The starting design is a 69-residue helical minibinder, modelled against the C-terminal domain-containing protein of the iron-sulfur cluster co-chaperone HscB type from Chitinophaga. All structures and binding effects described here come from computation, and none is an experimental measurement.

Target: MEAMIVYWCLDRMLQHYCKFAFLQNQMEVLKRFEGLMGPGEKYPLPEIFMSEMLELNSQLFELENCGDEAAVLQLGSRISGWMQHLAEDVEPALAAFENSRASQGQITLLKECFVKLKYLLRIQQRISTFATRDKAS

Starting design: PPSLAQRLLDYLRGKRRLSPDDLRDLLDIFGPDDPDYAIEFLEDYAASTGASESPVRELIAAFRAFAEQ

A model of the two together, with the target as the first chain:
């Protein structure tokens, strides 16, 4: 209860704590996919998705170099929305997988989702590292 | 000047050679702290383009060697 009031009153601290809680929450979602793909297993994604991932990494590199923290955090917010959408779309399949009842079609959907989430989370981890490094300076 | 994505696609399609600048840009973009994750991305990226196995192996070998320096 007190933590929610502190969030609104201590904007800098709340942003800091929200970033960490957010990253931890997304890591917990990825743990639900454990055992889905074997070692070295690949699930090919469309070229347009992979090109967008490369572009996002390039954009983040540029924003970090110019020190535009607001733009970095805005990019993080957009990626969070994308990850939430992906996770919501596969929730029934993910629940079925956790109960060892996922169909082959559900397994395929989960593999695609997992590989997408992995790349998006990597960008989020880099954003968190940048934001933490800047504040410690 | 062509984007890194266009340069990478042109290489994978046999239209250009890899340069040290290409490898440096890739390392900068992905960061030096986790080159294995960058390699995983490059493998998936190349697979998404339908590239032949040989240029993909060459790309991975070149990036790995560059990242270790």
């Amino acid at each position: 209860m007190e933590a929610m009031i502190v969030y609104w009153c201590l904007d800098r601290m709340l942003q800091h704590y929200c970033k960490f809680a957010f990253l931890q929450n997304q890591m917990e979602v990825l743990k639900r996919f454990e055992g889905l793909m074997g070692p070295g297993e690949k699930y090919p994604l469309p070229e347009i998705f992979m090109s967008e991932m490369l572009e996002l990494n390039s954009q983040l590199f540029e924003l970090e170099n110019c020190g535009d923290e607001a733009a970095v955090l805005q990019l993080g917010s957009r990626i969070s929305g994308w990850m939430q959408h992906l996770a919501e779309d596969v929730e029934p399949a993910l629940a079925a997988f956790e109960n060892s009842r996922a169909s082959q079609g559900q397994i395929t959907l989960l593999k695609e989702c997992f590989v997408k989430l992995k790349y998006l989370l990597r960008i989020q981890q880099r954003i968190s590292t940048f934001a933490t490094r800047d504040k410690a300076s | 000047p062509p984007s890194l994505a266009q340069r990478l696609l042109d290489y994978l399609r046999g239209k250009r050679r890899l340069s040290p600048d290409d490898l440096r840009d890739l390392l900068d973009i992905f960061g030096p702290d986790d080159p294995d994750y960058a390699i995983e991305f490059l493998e998936d990226y190349a697979a998404s383009t339908g590239a032949s196995e040989s240029p993909v192996r060459e790309l991975i070998a070149a990036f790995r060697a560059f990242a270790e320096q």

The binder lies across a mostly helical surface. Its third helix sets Phe41 and Tyr45 against the patch around target Met50 and Leu54, while its second brings Ile29 and Phe30 alongside target Asn57. Binder Arg13, Asp34 and Asp44 form salt bridges with target Glu47, Arg122 and Lys42, respectively. All mutations are in the binder.

## F30L

What happens when Phe30, which rests on target Leu54 and Asn57, becomes leucine?

The modelled interface improves, and F30L joins the running best. Leu30 only grazes those residues and target Arg126, but binder Tyr45 now reaches target Leu54. The smaller side chain may let neighbouring residues settle closer.

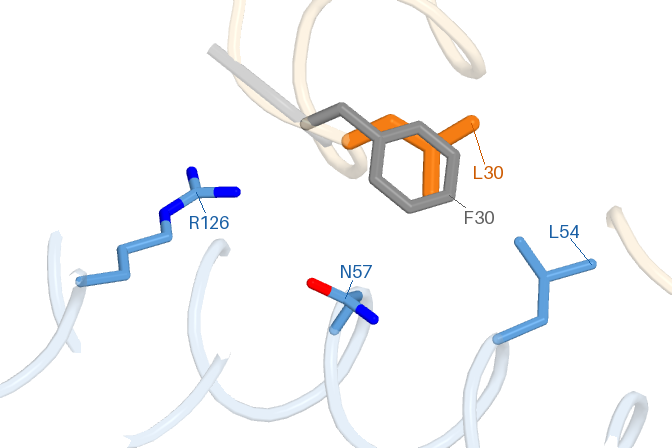
F30L beside target Leu54, Asn57 and Arg126, with the old side chain gray, the new one orange and target residues blue. These views use one predicted model apiece and draw its polar contacts as dashes; a bond that most other predictions lack is treated as absent in the text.

## I29V and F41W

Binder Ile29 touches target Asn57, Ser58 and Phe61, and Phe41 sits among target Met50, Met53, Leu54 and Tyr119. How do valine and tryptophan fare in their places?

Predicted affinity is much lower, and the pair is dropped. No reliable binding arrangement emerges. Tryptophan may not fit the hydrophobic pocket, although the two mutations cannot be judged separately.

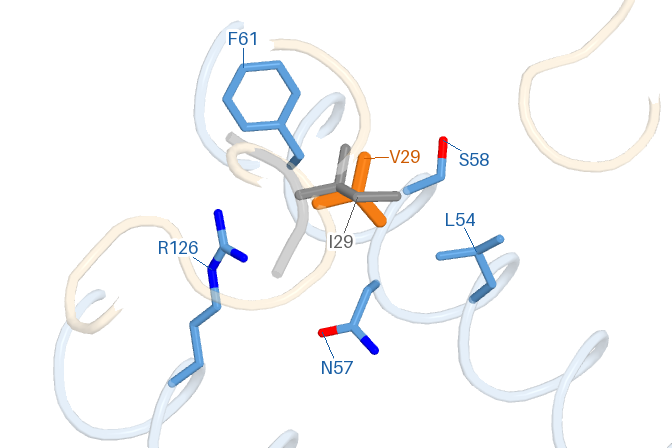
I29V overlaid on the earlier pose, near target Asn57, Ser58 and Phe61.

## Y37F

Tyr37 lies against target Tyr119 and Arg122. Does removing its hydroxyl matter?

The modelled interface is essentially unchanged, so tyrosine stays. Phe37 keeps both partners, suggesting that the hydroxyl adds little.

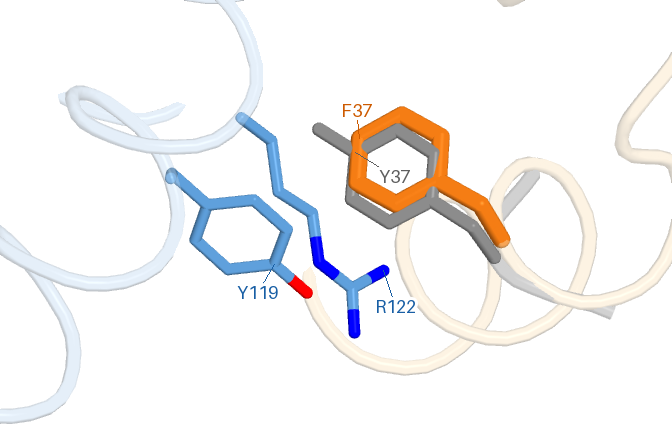
Y37F with target Tyr119 and Arg122.

## A5I, L30Q and D34P

Binder Ala5 and Leu30 both brush target Leu54, while Asp34 pairs with target Arg122. What follows from isoleucine, glutamine and proline at these positions?

The modelled interface deteriorates sharply, and none is kept. The binder has no dependable placement, leaving the cause open. Glutamine brings polarity to a hydrophobic patch, and proline could distort the loop.

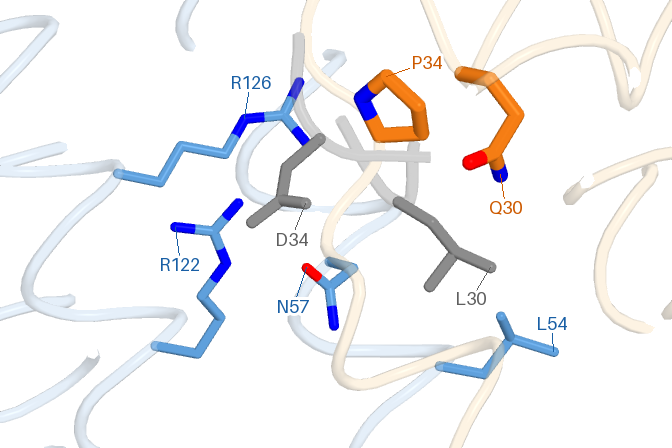
L30Q and D34P overlaid on the earlier pose, near target Leu54, Asn57, Arg122 and Arg126.

## A5S and I29A

What if Ala5, at the fringe of target Leu54, becomes serine while Ile29, against target Asn57, Ser58 and Phe61, becomes alanine?

Predicted affinity is higher, and both mutations enter the running best. Ser5 touches target Ser51 and hydrogen-bonds to target Glu55 through side chain and backbone. Ala29 gives up Phe61 but retains its backbone bond to target Arg126, and binder Leu26 gains target Leu54. The new polar anchor and closer packing may both contribute.

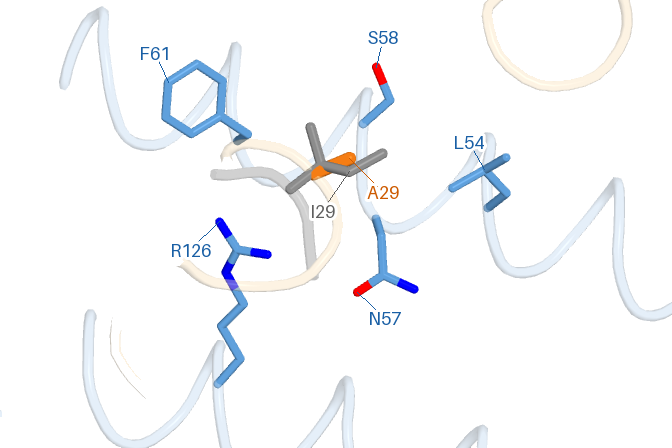
I29A among target Leu54, Asn57, Ser58, Phe61 and Arg126.

## L4Y and E43K

Binder Leu4 leans on target Leu54, whereas Glu43 has no lasting partner on the target. What do tyrosine and lysine do here?

The result is a much lower predicted affinity, and the running best stands. Tyr4 keeps Leu54, reaches target Ser58 and forms a backbone bond to target Glu55. Lys43 finds no steady partner, and binder Ala29 loses target Asn57. These contacts do not readily explain so large a drop.

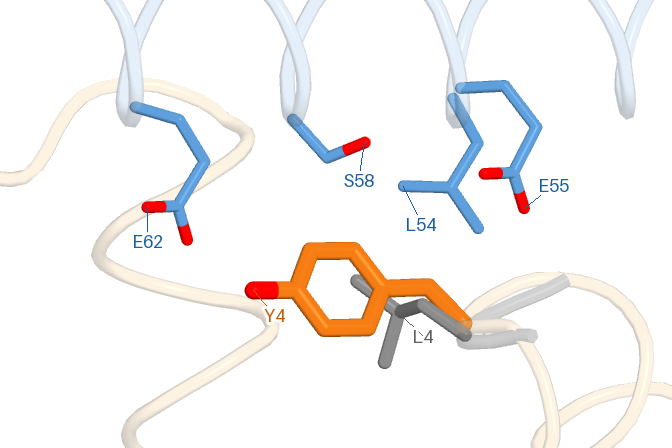
L4Y near target Leu54, Glu55, Ser58 and Glu62.

## R13Y, G31Q and Y45Q

Binder Arg13 pairs with target Glu47, Gly31 skims target Arg126, and Tyr45 covers target Met50, Ser51 and Leu54. What comes of tyrosine at 13 and glutamine at the other two?

The modelled interface deteriorates severely, so all are discarded. The complex cannot be placed with confidence. Losing the aromatic cover over Met50 and Leu54 is a plausible cause, but the lost salt bridge or loop glycine could also matter.

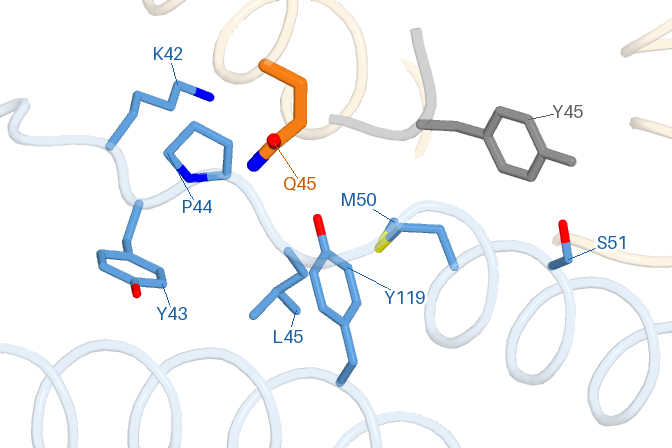
Y45Q overlaid on the earlier pose, near target Met50, Ser51 and Tyr119.

## D34N and Y37I

Binder Asp34 and Tyr37 both engage target Arg122, and Tyr37 also meets target Tyr119. How do asparagine and isoleucine compare?

Predicted affinity holds about level, and neither is adopted. Asn34 has no steady contact, Ile37 keeps only Arg122, and the contacts of binder Leu4 and Ser5 rearrange. The salt bridge and the ring both appear dispensable in this setting.

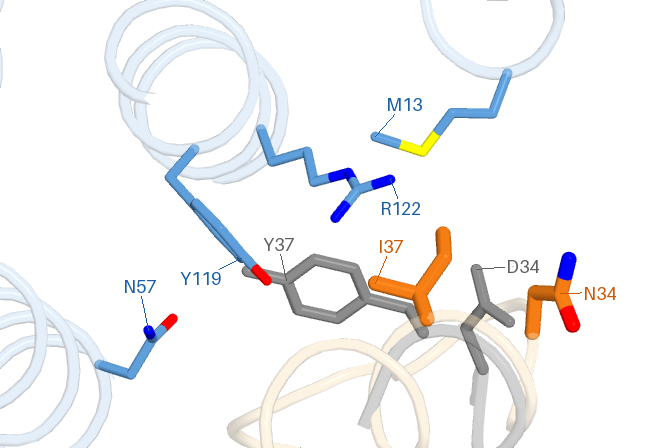
Y37I and D34N near target Asn57, Tyr119 and Arg122.

## A29Y, D34E and S48L

Binder Ala29 meets target Asn57 and Ser58, Asp34 pairs with target Arg122, and Ser48 touches target Met50. What happens when they grow into tyrosine, glutamate and leucine?

Predicted affinity ends up far lower, and the set is left behind. No trustworthy arrangement is found. Crowding at 29 or 48 is possible, but no single mutation can be blamed.

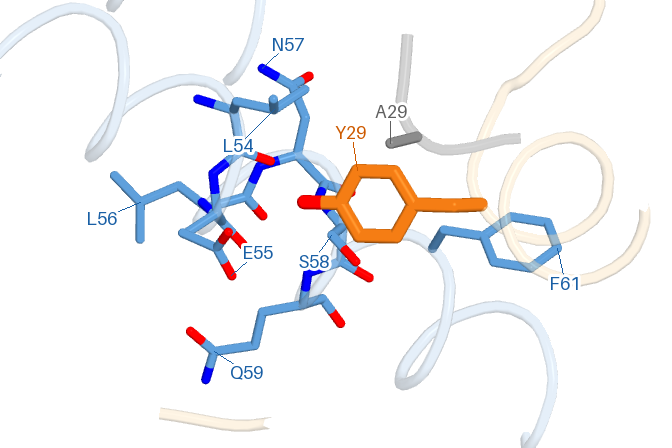
A29Y overlaid on the earlier pose, near target Asn57, Ser58 and Phe61.

## R13E, A29R and D34N

Binder Arg13 and Asp34 form salt bridges with target Glu47 and Arg122, and Ala29 sits by target Asn57 and Ser58. What does switching to Glu13, Arg29 and Asn34 do?

There is little net change in the modelled interface, and the running best remains. Both bridges vanish and binder Ser5 loses some contact with target Glu55. However, Arg29 lies along target Ser58 and Phe61, and binder Glu40 takes over Arg122. These gains may offset the losses.

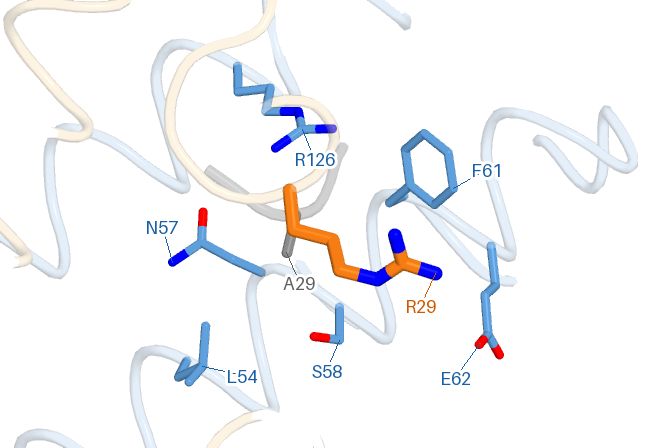
A29R near target Asn57, Ser58, Phe61 and Arg126.

## F41L

Can leucine stand in for Phe41 among target Met50, Met53, Leu54 and Tyr119?

Predicted affinity is drastically lower, so phenylalanine stays. With this mutation alone, the binder no longer settles into a credible position. Hydrophobicity is apparently not enough, and the pocket probably needs the size and flat shape of the phenyl ring.

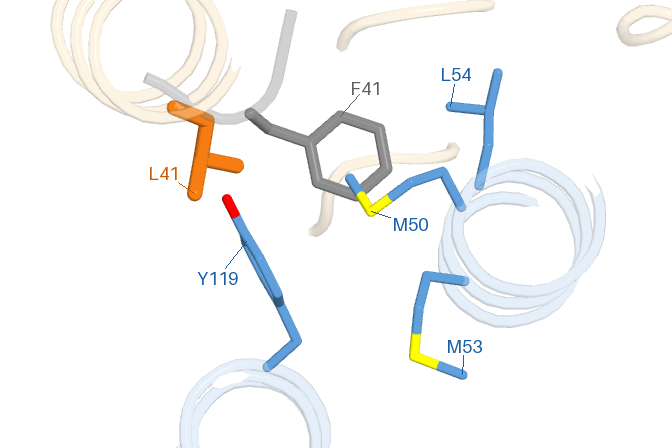
F41L overlaid on the earlier pose, with target Met50, Met53, Leu54 and Tyr119.

## S3T, D44Q and Y45F

Binder Ser3 grazes target Glu55, Asp44 bonds to target Lys42 and Tyr119, and Tyr45 covers target Met50 and Leu54 while hydrogen-bonding to Ser51. How do threonine, glutamine and phenylalanine fare?

The modelled interface improves, and all three are carried forward. Thr3 hydrogen-bonds to Glu55. Gln44 gives up the salt bridge, bonds to the backbone of target Tyr43 and lies against Met50 and Tyr119. Phe45 releases Ser51 but keeps its hydrophobic partners, and binder Ser5 gains Leu54. Better fit around the hydrophobic patch may help, though the credit cannot be divided.

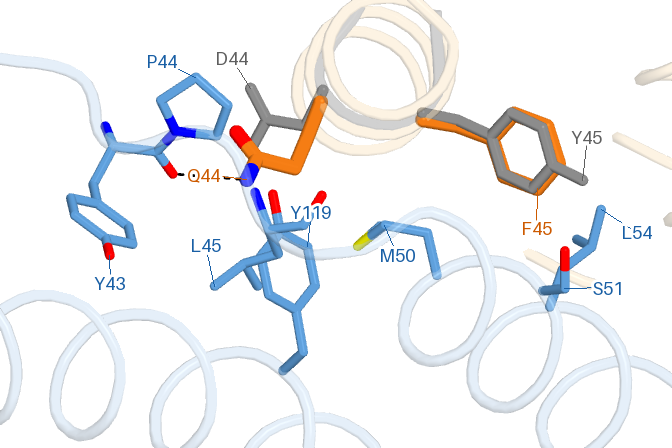
D44Q and Y45F near target Tyr43, Met50, Ser51, Leu54 and Tyr119.

## L9V, D28N and Q44R

Binder Leu9 touches target Glu47, Asp28 meets target Phe61 and Arg126, and Gln44 lies by target Tyr43, Met50 and Tyr119. What changes with valine, asparagine and arginine?

This design has much lower predicted affinity and is set aside. The new residues keep most partners, but the binder shifts. Asn28 loses the backbone bond to Arg126, binder Glu40 loses a salt bridge to target Lys118, and binder Ser48 leaves Met50. The added positive charge may sit poorly against this basic part of the target.

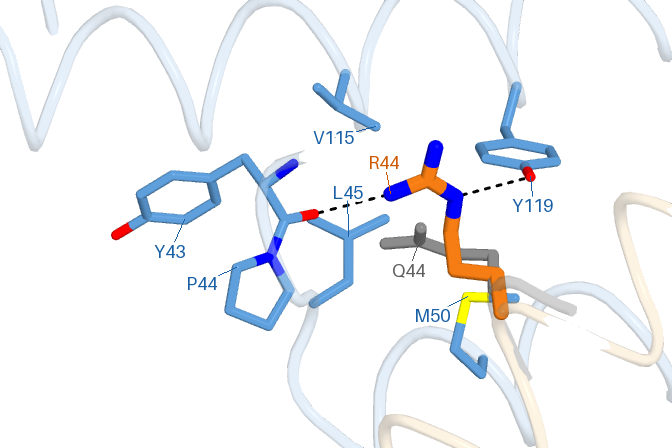
Q44R near target Tyr43, Met50, Val115 and Tyr119.

## F41Y and T49N

What if Phe41, in the pocket lined by target Met50, Met53, Leu54 and Tyr119, becomes tyrosine while Thr49, against target Glu47, becomes asparagine?

A steep deterioration of the modelled interface follows, and neither is retained. The binder's position becomes uncertain. The pocket may have no room or partner for a hydroxyl, though T49N could share responsibility.

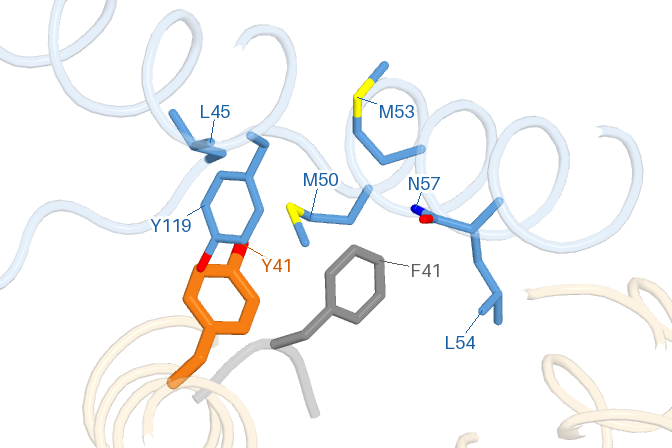
F41Y overlaid on the earlier pose, near target Met50, Met53, Leu54 and Tyr119.

## D34Q

Asp34 forms a salt bridge with target Arg122. How does neutral glutamine compare?

Predicted affinity is about the same, and aspartate is kept. Gln34 hardly reaches Arg122, and the bridge from binder Glu40 to target Lys118 also lapses. Such charge pairs may add little because water competes for them.

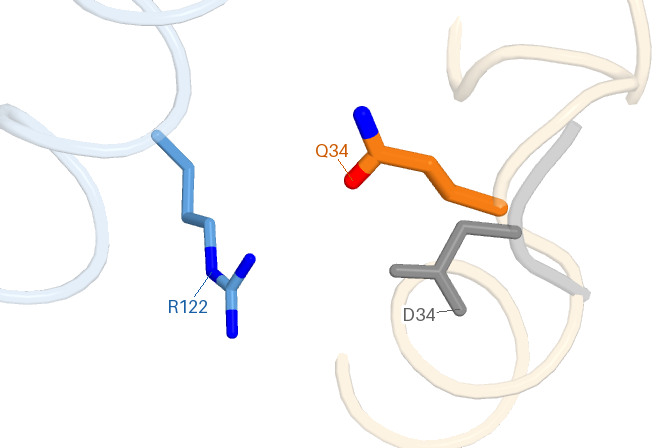
D34Q with target Arg122.

## F41D and T49S

Binder Phe41 fills the space beside target Met50, Met53, Leu54 and Tyr119, and Thr49 touches target Glu47. What do aspartate and serine make of these sites?

The modelled interface deteriorates greatly, leaving the running best in place. No convincing complex is obtained. Aspartate would leave the pocket underfilled and bury a charge, which is the likelier cause, although T49S is not tested alone.

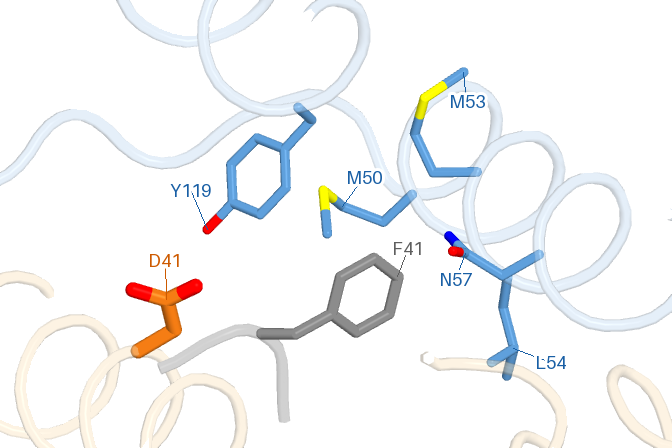
F41D overlaid on the earlier pose, near target Met50, Met53, Leu54 and Tyr119.

## D28E and S48K

Binder Asp28 contacts target Phe61 and Arg126, and Ser48 sits against target Glu47 and Met50. What is the effect of lengthening them to glutamate and lysine?

Predicted affinity comes out far lower, and both are dropped. Glu28 preserves its contacts, but Lys48 leaves its partners for target Pro44. Binder Thr3 also loses its bond to target Glu55, Ser5 leaves target Leu54, and Glu40 parts from target Lys118. A long side chain at 48 may unseat the binder.

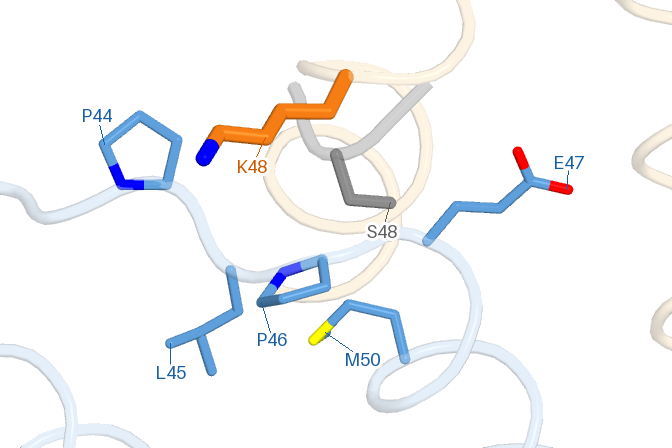
S48K near target Pro44, Glu47 and Met50.

## D28S and A29H

Binder Asp28 touches target Phe61, Ala29 touches target Asn57 and Ser58, and both backbones bond to target Arg126. What about serine and histidine here?

The modelled interface is comparable to the running best, which is retained. His29 hydrogen-bonds to Ser58 and reaches Phe61, while Ser28 loses its Arg126 bond and binder Leu4 and Ser5 lose backbone bonds to target Glu55. Gains and losses seem to cancel.

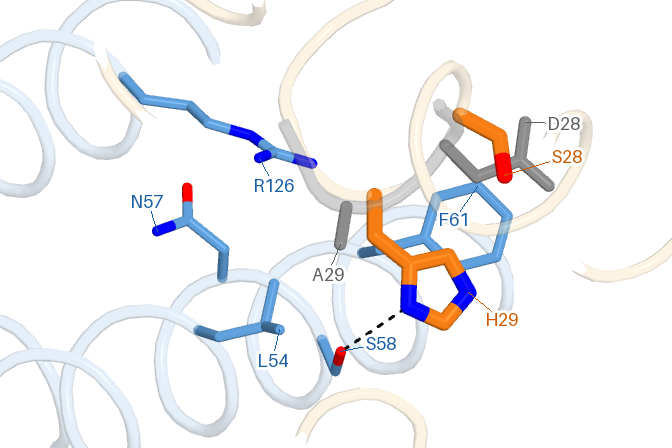
A29H and D28S near target Asn57, Ser58, Phe61 and Arg126.

## The final design

The best design overall carries S3T, A5S, I29A, F30L, D44Q and Y45F. Its interface is modelled with confidence, and its predicted affinity is much higher than that of the start.

Final design: PPTLSQRLLDYLRGKRRLSPDDLRDLLDALGPDDPDYAIEFLEQFAASTGASESPVRELIAAFRAFAEQ

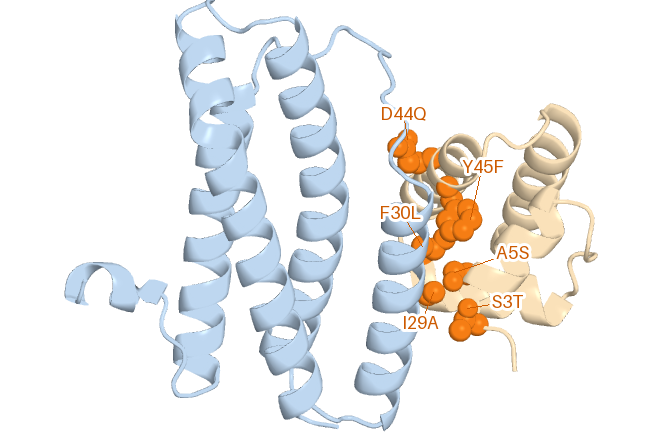
The final complex, with the target pale blue, the binder pale orange and side chains that differ from the start as orange spheres.

## What this target wants

The predictions favor a close hydrophobic fit over target Met50, Met53, Leu54 and Tyr119. Binder Phe41 is central: leucine alone disrupts the modelled complex, and designs with tryptophan, tyrosine or aspartate there also fare badly. Around it, the favored design has an aromatic ring at binder position 45 and leucines at 4, 26 and 30, with leucine preferred to phenylalanine at 30.

At the rim, the predictions favor small hydroxyl-bearing binder residues at 3 and 5 for target Glu55, and glutamine at 44 for the backbone of target Tyr43, though each arrives alongside other mutations. Binder positions 28 and 29 offer their backbones to target Arg126. Position 29 accepts several side-chain sizes, 37 needs no hydroxyl, and the salt bridge at 34 appears optional.

The main thing to avoid is altering Phe41. More tentatively, the predictions argue against glutamine at binder positions 30 and 45, arginine at 44 and bulky residues at 48, each seen only in combination with other changes.